Biochemist: The target is bacterial adenylylsulfate kinase: MLLILGGLPGSGKTTIAKALARRLAAAHIRIDSIEQALLHSGETEKVETAGYAIAWAVAADCLRAGATVIADSVNPIALTRDAWRAVAADTGRRALEIEVVCSDPAEHRRRVETRTADIPGHVQPVWAEVVGREYEPWTSADLVIDTASTTIDAAVNEIVARLQD

The starting binder is a nanobody: QVQLQESGGGLVQAGGSLRLSCAASGSISSFLAVGWYRQAPGKQRELLASIMYDGRTNYADSVKDRFTISRDNAKNTVYLQINSLKPEDTAVYYCNSISIRYGWDVYEYWGQGTQVTVSS

Predicted starting complex, target first:
Amino acid sequence: MLLILGGLPGSGKTTIAKALARRLAAAHIRIDSIEQALLHSGETEKVETAGYAIAWAVAADCLRAGATVIADSVNPIALTRDAWRAVAADTGRRALEIEVVCSDPAEHRRRVETRTADIPGHVQPVWAEVVGREYEPWTSADLVIDTASTTIDAAVNEIVARLQD
Amino acid sequence: QVQLQESGGGLVQAGGSLRLSCAASGSISSFLAVGWYRQAPGKQRELLASIMYDGRTNYADSVKDRFTISRDNAKNTVYLQINSLKPEDTAVYYCNSISIRYGWDVYEYWGQGTQVTVSS
């Protein structure tokens, strides 16, 4: 089972992903972790496609082994979302697409501006970058979780219930 | 700052073939995808074909039997082979590239276009 998460920085996506991974004993594949490890290694000074490419490869291996995978990335455009669906299809596994939003702009801005990185050295985007960058409407999402009106526990319960359908 | 330059367009008779090239000013191995588009006068720009970083390709139904996208990383160039050309294929052909930096920051670059004119 592949759980494809997406959403803008500051939406609450990774908080949900962590709680969901604990609940399901799932592999949490987080693009930010992969990219920070690459940068810390000193083998590259910048990361473009490699974060997603590594995540897709590792996810496919985990899915073939029978693990549940939580794919944790922004997924800003259809191209990355389609690539995650292809990973599930190529491994013969179900996928569930989950968009995480914060529909309260003031709260979303506050989260972006006040949060601290949980990965050493990870530079968080500023509000102007979050609102100014391309993020396509996610019309194929199976669920939309709005963290402005839903607790983490309620969000996880809703996602787990959908897996049983 | 990536620059893309299309070439290989021109005048061709119906039934003919052309090979379009999209040369990048930097390494194409870092692009997530490269796409070929066209725009005829008075029409919207349409996606024809795309090729992913790992070589996977996608085609619009209207062209999948006649057009082939490929890439040569050593030459930093993506190609579109366009066969069995029809007057309806007359358009400006554009390439674009998509990069994602730091997992979320989308960069899209476009070439200036190359004209393809198909005479009957």
């Amino acid at each position: 089972m592949l759980l494809i998460l997406g959403g803008l920085p500051g939406s609450g996506k990774t908080t949900i992903a962590k709680a969901l991974a604990r609940r399901l004993a799932a592999a949490h594949i987080r693009i930010d972790s992969i990219e920070q490890a690459l940068l810390h290694s000193g083998e590259t000074e910048k990361v473009e496609t490699a974060g997603y490419a590594i995540a897709w490869a590792v996810a496919a291996d985990c899915l073939r082994a029978g693990a549940t995978v939580i794919a944790d990335s922004v997924n800003p455009i259809a191209l990355t979302r389609d690539a995650w669906r292809a990973v599930a299809a190529d491994t013969g596994r179900r996928a569930l697409e989950i968009e995480v939003v914060c529909s309260d702009p003031a709260e979303h801005r506050r989260r972006v501006e006040t949060r601290t990185a949980d990965i050493p050295g990870h530079v968080q985007p500023v509000w102007a970058e979050v609102v100014g960058r391309e993020y396509e409407p996610w019309t194929s999402a199976d669920l939309v979780i709005d963290t402005a009106s839903t607790t983490i526990d309620a969000a996880v319960n809703e996602i787990v219930a959908r897996l049983q359908d | 700052q990536v620059q893309l330059q299309e070439s290989g367009g021109g005048l061709v008779q119906a039934g003919g073939s052309l090979r379009l090239s999209c040369a990048a000013s930097g390494s194409i191995s870092s692009f997530l995808a490269v796409g070929w588009y066209r725009q005829a006068p008075g029409k919207q720009r349409e996606l024809l074909a795309s090729i992913m970083y790992d070589g996977r390709t996608n085609y619009a139904d209207s062209v999948k039997d006649r057009f082939t996208i490929s890439r040569d990383n050593a030459k930093n160039t993506v190609y579109l082979q366009i066969n069995s050309l029809k007057p309806e294929d007359t358009a400006v052909y554009y390439c674009n590239s998509i990069s994602i930096r730091y997992g979320w920051d989308v960069y899209e670059y476009w070439g200036q276009g190359t004209q393809v004119t198909v005479s009957s």

Structural biologist: Every structure and binding outcome here is computed, not measured.

Biochemist: Numbering each chain sequentially, the first candidate is M52L+R101M+W104L. Binder Met52 rests on target Leu79, Arg101 pairs with target Glu48 near Lys46, and Trp104 contacts target Pro9, Val74, Pro125, Glu129 and Arg133. Is binding preserved, improved, or reduced?

Structural biologist: Improved, by prediction, so this becomes the current lead. The binder shifts: Leu52 meets target Trp56, Ala83 and Ala86, Met101 meets target Tyr52, Pro76 and Thr80, and Leu104 keeps most of tryptophan's neighbours. New nonpolar packing may explain the gain, though no substitution is isolated.

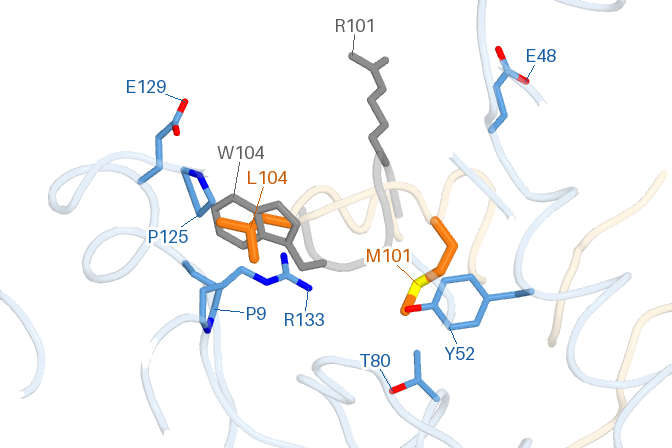
W104L and R101M, with old side chains gray, new ones orange and target residues, including Tyr52 and Arg133, blue. Here and below, any dashes link polar atoms that lie close in one sampled model; a bond that most other predictions lack is treated as absent in the text.

Biochemist: Binder Val34 grazes target Leu79, while Ser50 and Asn58 in CDR2 hydrogen-bond to target Asp82. What's the likely effect of V34I+S50N+N58Y?

Structural biologist: Likely a large loss in binding. The binder moves, and none of the new residues holds a steady contact. The small polar originals probably fit around that carboxylate in a way the larger replacements cannot.

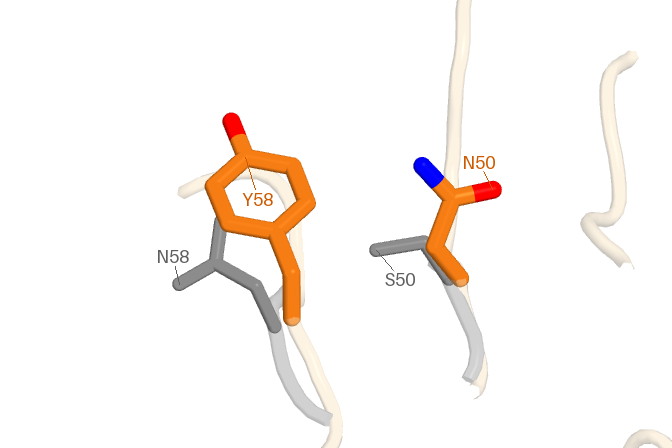
N58Y and S50N, with the old binder overlaid on the new pose.

Biochemist: Binder Ile100 lies against target Glu48, and Glu108 sits near target Glu134 and Glu136. Does I100M+E108T help or hurt?

Structural biologist: It's predicted to help, and both substitutions join the current lead. Met100 still touches target Glu48, and Thr108 brushes target Ile77, although binder Met101 loses a backbone hydrogen bond. With little new contact, relief of repulsion between acids is the plausible reason.

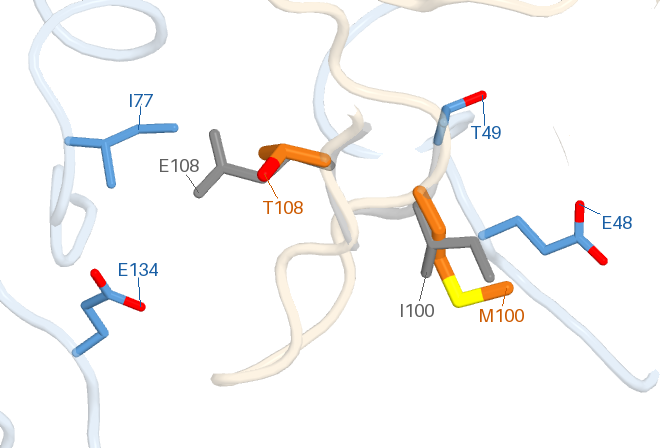
I100M and E108T, with target Glu48, Thr49, Ile77 and Glu134.

Biochemist: Binder Leu32, in CDR1, contacts target Thr49, Tyr52 and Trp56. Binder Leu104 contacts target Pro9, Pro125, Glu129 and Arg133. Does L32G+L104N improve complementarity?

Structural biologist: No, predicted binding worsens. Gly32 only skims target Thr49. Asn104 finds different partners, hydrogen-bonding to target Asp32 and the Val74 backbone. These polar contacts apparently cannot repay the loss of both leucines' hydrophobic packing.

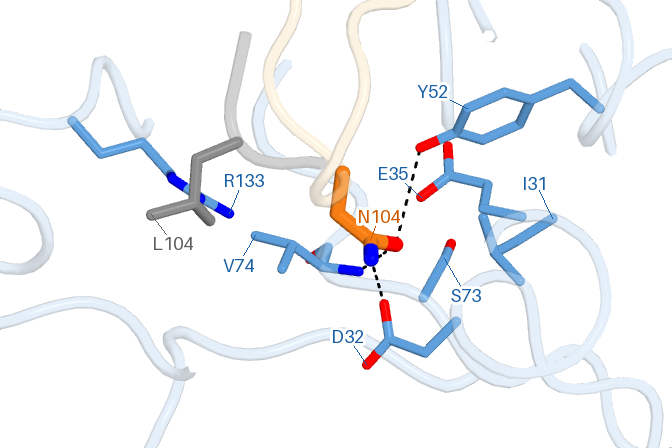
L104N, with target residues including Ile31, Asp32, Ser73 and Val74.

Biochemist: Binder Ser50 hydrogen-bonds to target Asp82, and Met101 lies against target Tyr52, Pro76 and Thr80. Is binding preserved, improved, or reduced following S50D+M101Y?

Structural biologist: Greatly reduced, in the prediction. The binder repositions, leaving Asp50 without a stable partner and Tyr101 against target Glu48. Placing a carboxylate beside target Asp82 probably turns attraction into repulsion, so the tyrosine need not be at fault.

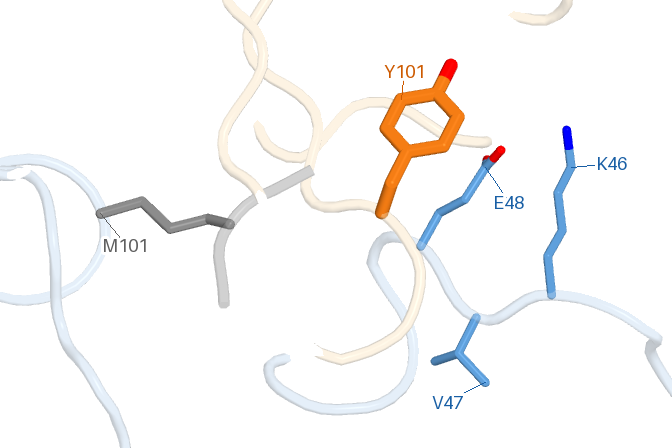
M101Y, with target Lys46, Val47 and Glu48 and the old binder overlaid on the new pose.

Biochemist: Binder Arg56, though near target Arg64, forms a salt bridge with target Asp90 and lies along Ala86 and Val87. Binder Val106 lightly touches target Pro76, Ile77 and Arg133. What's the likely effect of R56N+V106S?

Structural biologist: Likely a severe loss. No reliable bound arrangement emerges, so new contacts can't be described. Asparagine lacks arginine's charge and reach, making the lost salt bridge a reasonable suspect, but Ser106 may contribute.

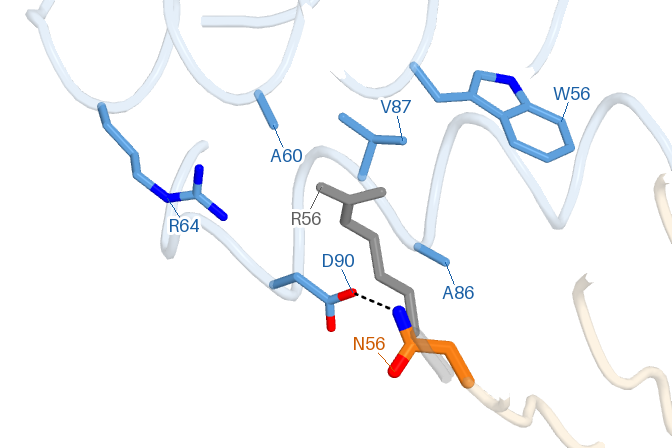
R56N, with target residues including Arg64, Ala86, Val87 and Asp90.

Biochemist: Binder Leu32 sits against target Thr49, Tyr52 and Trp56, and the Gly103 backbone hydrogen-bonds to target Glu35. Does L32F+G103I help or hurt?

Structural biologist: It's expected to hurt. Phe32 keeps leucine's partners and adds target Ala53, but Ile103 loses the hydrogen bond and makes only glancing contacts. A branched side chain may disfavor the CDR3 shape that glycine allows.

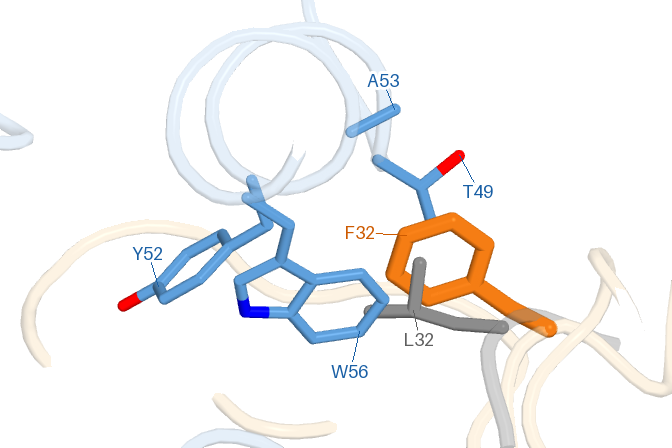
L32F, with target Thr49, Tyr52, Ala53 and Trp56.

Biochemist: In the binder's CDR3, Asn96 grazes target Leu79, Ile98 rests on target Ile77 and Leu79, and Ser99 brushes target Thr49. Does N96S+I98S+S99Q improve the fit?

Structural biologist: No, computed binding worsens sharply, and the binder's placement becomes uncertain. Serine probably cannot cover the hydrophobic surface as Ile98 does, while the other substitutions could disturb the loop.

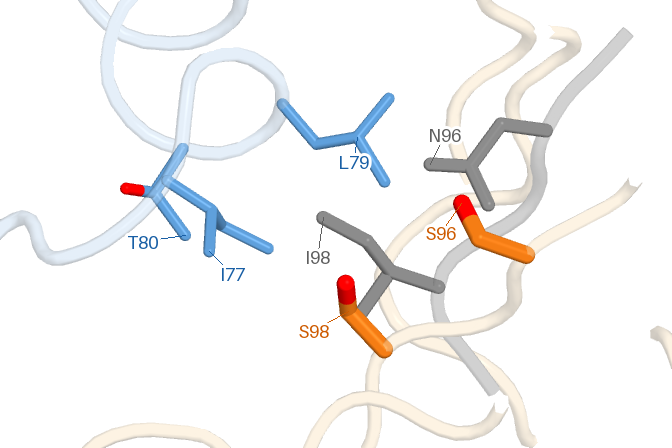
I98S and N96S, with target Ile77, Leu79 and Thr80.

Biochemist: Binder Asn58 hydrogen-bonds to target Asp82 and touches Arg85 and Ala86. Binder Leu104 occupies the pocket around target Pro9 and Arg133. Is binding preserved, improved, or reduced following N58Y+L104F?

Structural biologist: Much reduced, by prediction, with no trustworthy pose to inspect. That pocket accommodates tryptophan in the starting design, and N58Y appears in an earlier large loss, so I suspect Tyr58 more than Phe104.

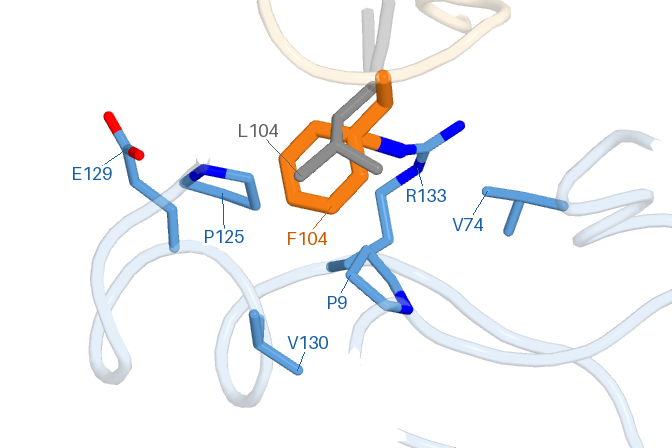
L104F, with target residues including Pro9, Val74, Pro125 and Arg133.

Biochemist: Binder Met100 touches target Glu48, Met101 covers target Tyr52, Pro76 and Thr80, and Leu104 sits by target Pro9 and Arg133. What's the likely effect of M100I+M101D+L104W?

Structural biologist: Likely a large loss. Ile100 adds target Tyr52 and Trp104 retains the pocket, but Asp101 has no lasting contact, and CDR2 loses some packing on target Ala86. Aspartate is probably too short and too costly to desolvate for the patch methionine covers.

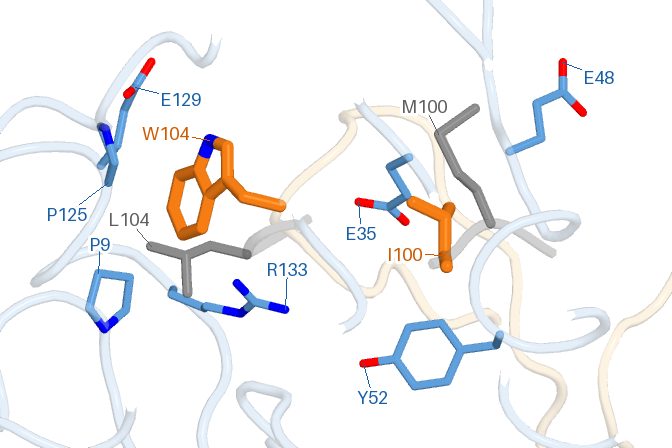
L104W and M100I, with target residues including Pro9, Glu48 and Arg133 and the old binder overlaid on the new pose.

Biochemist: Binder Ile98 contacts target Ile77 and Leu79, Ser99 skims target Thr49, and Tyr102 spans target Glu35, Leu39, Val47 and Glu48. Does I98H+S99Q+Y102L help or hurt?

Structural biologist: It hurts badly in the prediction. His98 keeps isoleucine's partners, Gln99 has no steady partner, and Leu102 retains only target Glu35 and Leu39. The binder shifts, and its Ser50 loses the bond to target Asp82. Changes in CDR3 may thus unsettle the other side of the interface.

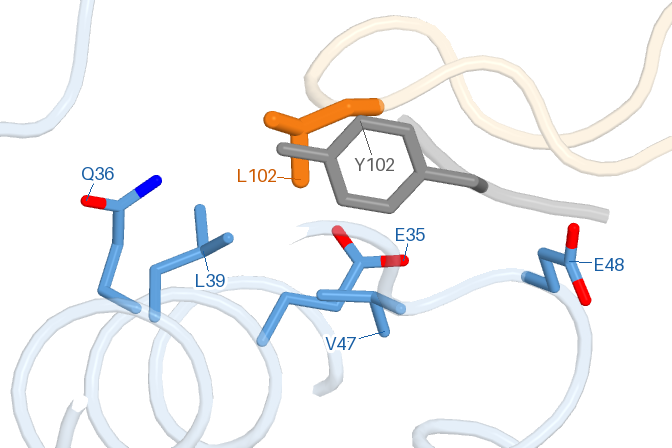
Y102L, with target Glu35, Gln36, Leu39, Val47 and Glu48.

Biochemist: Binder Met101 contacts target Tyr52, Pro76 and Thr80, and Leu104 contacts target Pro9, Pro125, Glu129 and Arg133. Does M101Y+L104W improve complementarity?

Structural biologist: Yes, predicted binding improves, and this becomes the current lead. Tyr101 keeps methionine's partners and hydrogen-bonds to target Tyr52, as the binder's Gly103 backbone now does. Trp104 additionally reaches target Leu8, Val74 and Val130. The aromatics seem to fill their sites more fully, though neither earns sole credit. The earlier losses involving them probably reflect the accompanying substitutions.

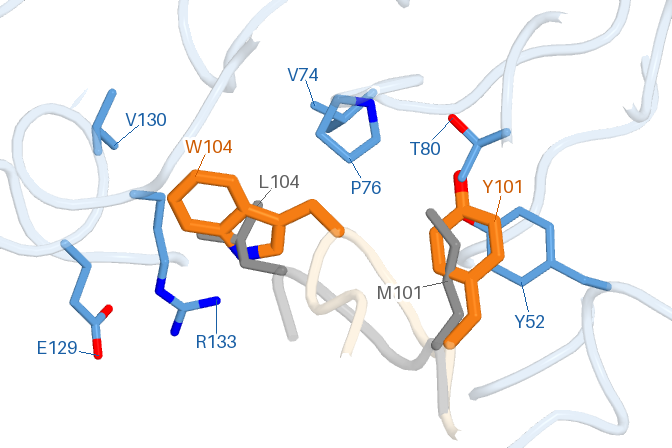
L104W and M101Y, with target residues including Tyr52, Val74, Pro76 and Val130.

Biochemist: Binder Arg56 pairs with target Asp90, Tyr101 bonds to target Tyr52, and Trp104 fills the pocket by target Pro9. Is binding preserved, improved, or reduced following R56K+Y101V+W104L?

Structural biologist: Strongly reduced, as modelled. In a shifted pose, Lys56 keeps the salt bridge without arginine's packing, Val101 has no steady contact, and Leu104 makes just a backbone hydrogen bond to target Arg133. Preserving charge apparently cannot offset so much lost packing.

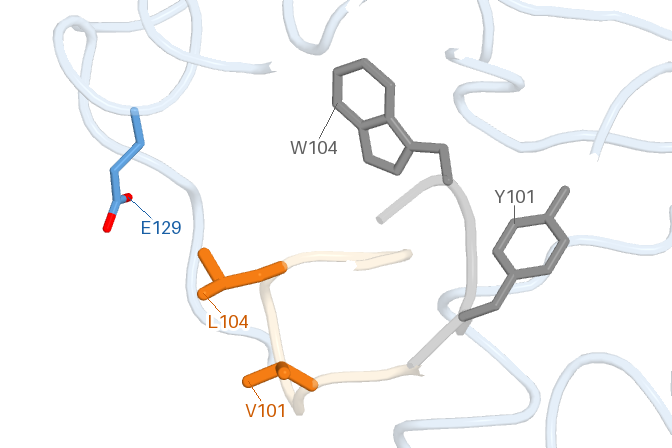
W104L and Y101V, with target Glu129 and the old binder overlaid on the new pose.

Biochemist: Binder Ser99 grazes target Thr49, Tyr101 covers target Tyr52, Pro76 and Thr80, and the Gly103 backbone bonds to target Glu35 and Tyr52. What's the likely effect of S99Y+Y101D+G103A?

Structural biologist: Likely a major loss. Neither Tyr99 nor Ala103 holds a contact, and Asp101 merely brushes target Glu48. Losing the packing and hydrogen bonds around target Tyr52 is a plausible cause.

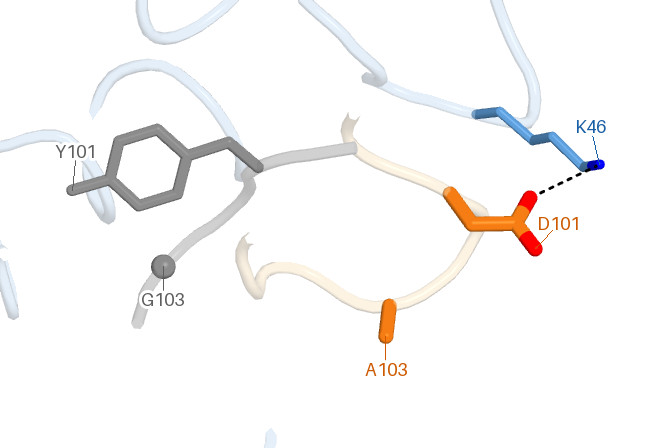
Y101D and G103A, with target Lys46 and the old binder overlaid on the new pose.

Biochemist: Binder Ala33 rests on target Leu79, Tyr101 bonds to target Tyr52, and Gly103 bonds to target Glu35 and Tyr52. Does A33Y+Y101A+G103S help or hurt?

Structural biologist: It's predicted to hurt greatly. Tyr33 still touches target Leu79, Ala101 makes a backbone bond with target Glu48, and Ser103 keeps glycine's bonds while adding another to target Glu35. However, the binder moves, and its Leu47 and Ser50 leave target Asp82. Added bulk at 33 or the missing ring at 101 may be responsible.

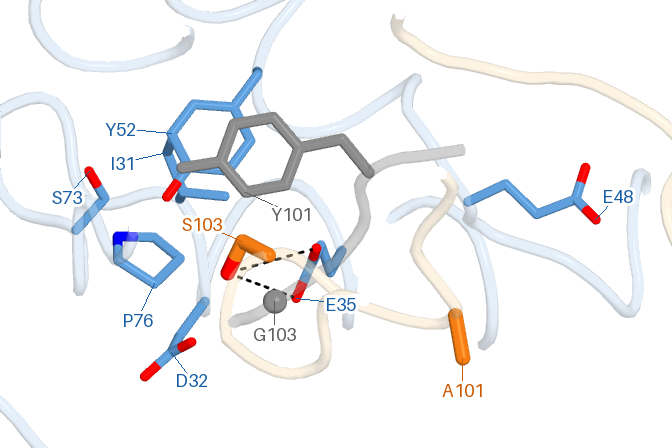
G103S and Y101A, with target residues including Ile31, Glu35, Glu48 and Tyr52.

Biochemist: Binder Tyr101 lies on target Tyr52, Pro76 and Thr80, and Trp104 nestles among target Pro9, Val74, Val130 and their neighbours. Does Y101R+W104I improve the fit?

Structural biologist: No, computed binding is far worse. Arg101 only skims target Glu48, Ile104 scarcely reaches target Arg133, and binder Gly103 loses its backbone bonds. The aromatics may both fill space and hold the intervening loop in position.

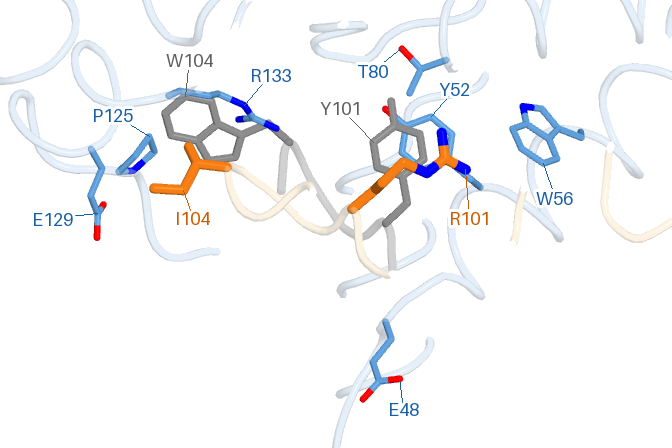
W104I and Y101R, with target residues including Glu48, Tyr52, Pro125 and Arg133.

Biochemist: Which design comes out best overall?

Structural biologist: The current lead, predicted to bind far better than the start. It carries M52L+I100M+R101Y+E108T, with Trp104 restored: QVQLQESGGGLVQAGGSLRLSCAASGSISSFLAVGWYRQAPGKQRELLASILYDGRTNYADSVKDRFTISRDNAKNTVYLQINSLKPEDTAVYYCNSISMYYGWDVYTYWGQGTQVTVSS

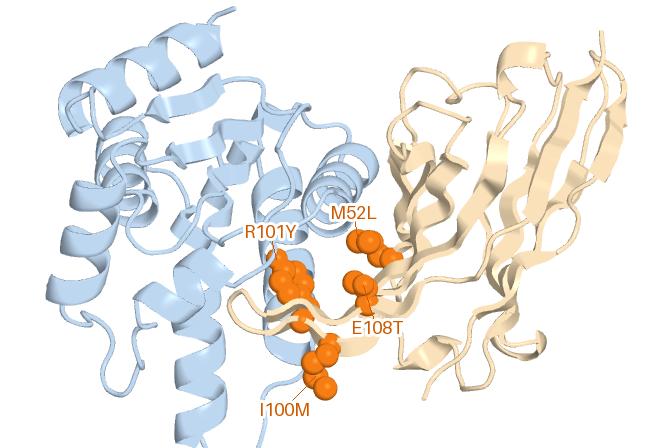
The final complex, with the target pale blue, the binder pale orange and side chains differing from the start as orange spheres.

Biochemist: What does this target want from a binder?

Structural biologist: The predictions favor large aromatics in CDR3: Tyr101 against target Tyr52, Pro76 and Thr80, and Trp104 in the pocket around target Pro9 and Val130. Between them, binder Gly103 offers its backbone to target Glu35 and Tyr52, while binder Asp105 pairs with target Arg133.

In CDR2, they favor small, neutral hydrogen-bonding groups, Ser50 and Asn58, at target Asp82, and the long, positive Arg56 at target Asp90. Nonpolar residues complete the surface, with binder Leu32 and Leu52 on target Trp56, and binder Ala33, Leu47 and Ile98 on target Leu79.

Because the substitutions come in groups, individual preferences remain inferences. Still, the predictions argue against acids at binder positions 50, 101 and 108, tyrosine at 58, a bulky residue at 103, and short side chains at 32, 56, 98 or 101.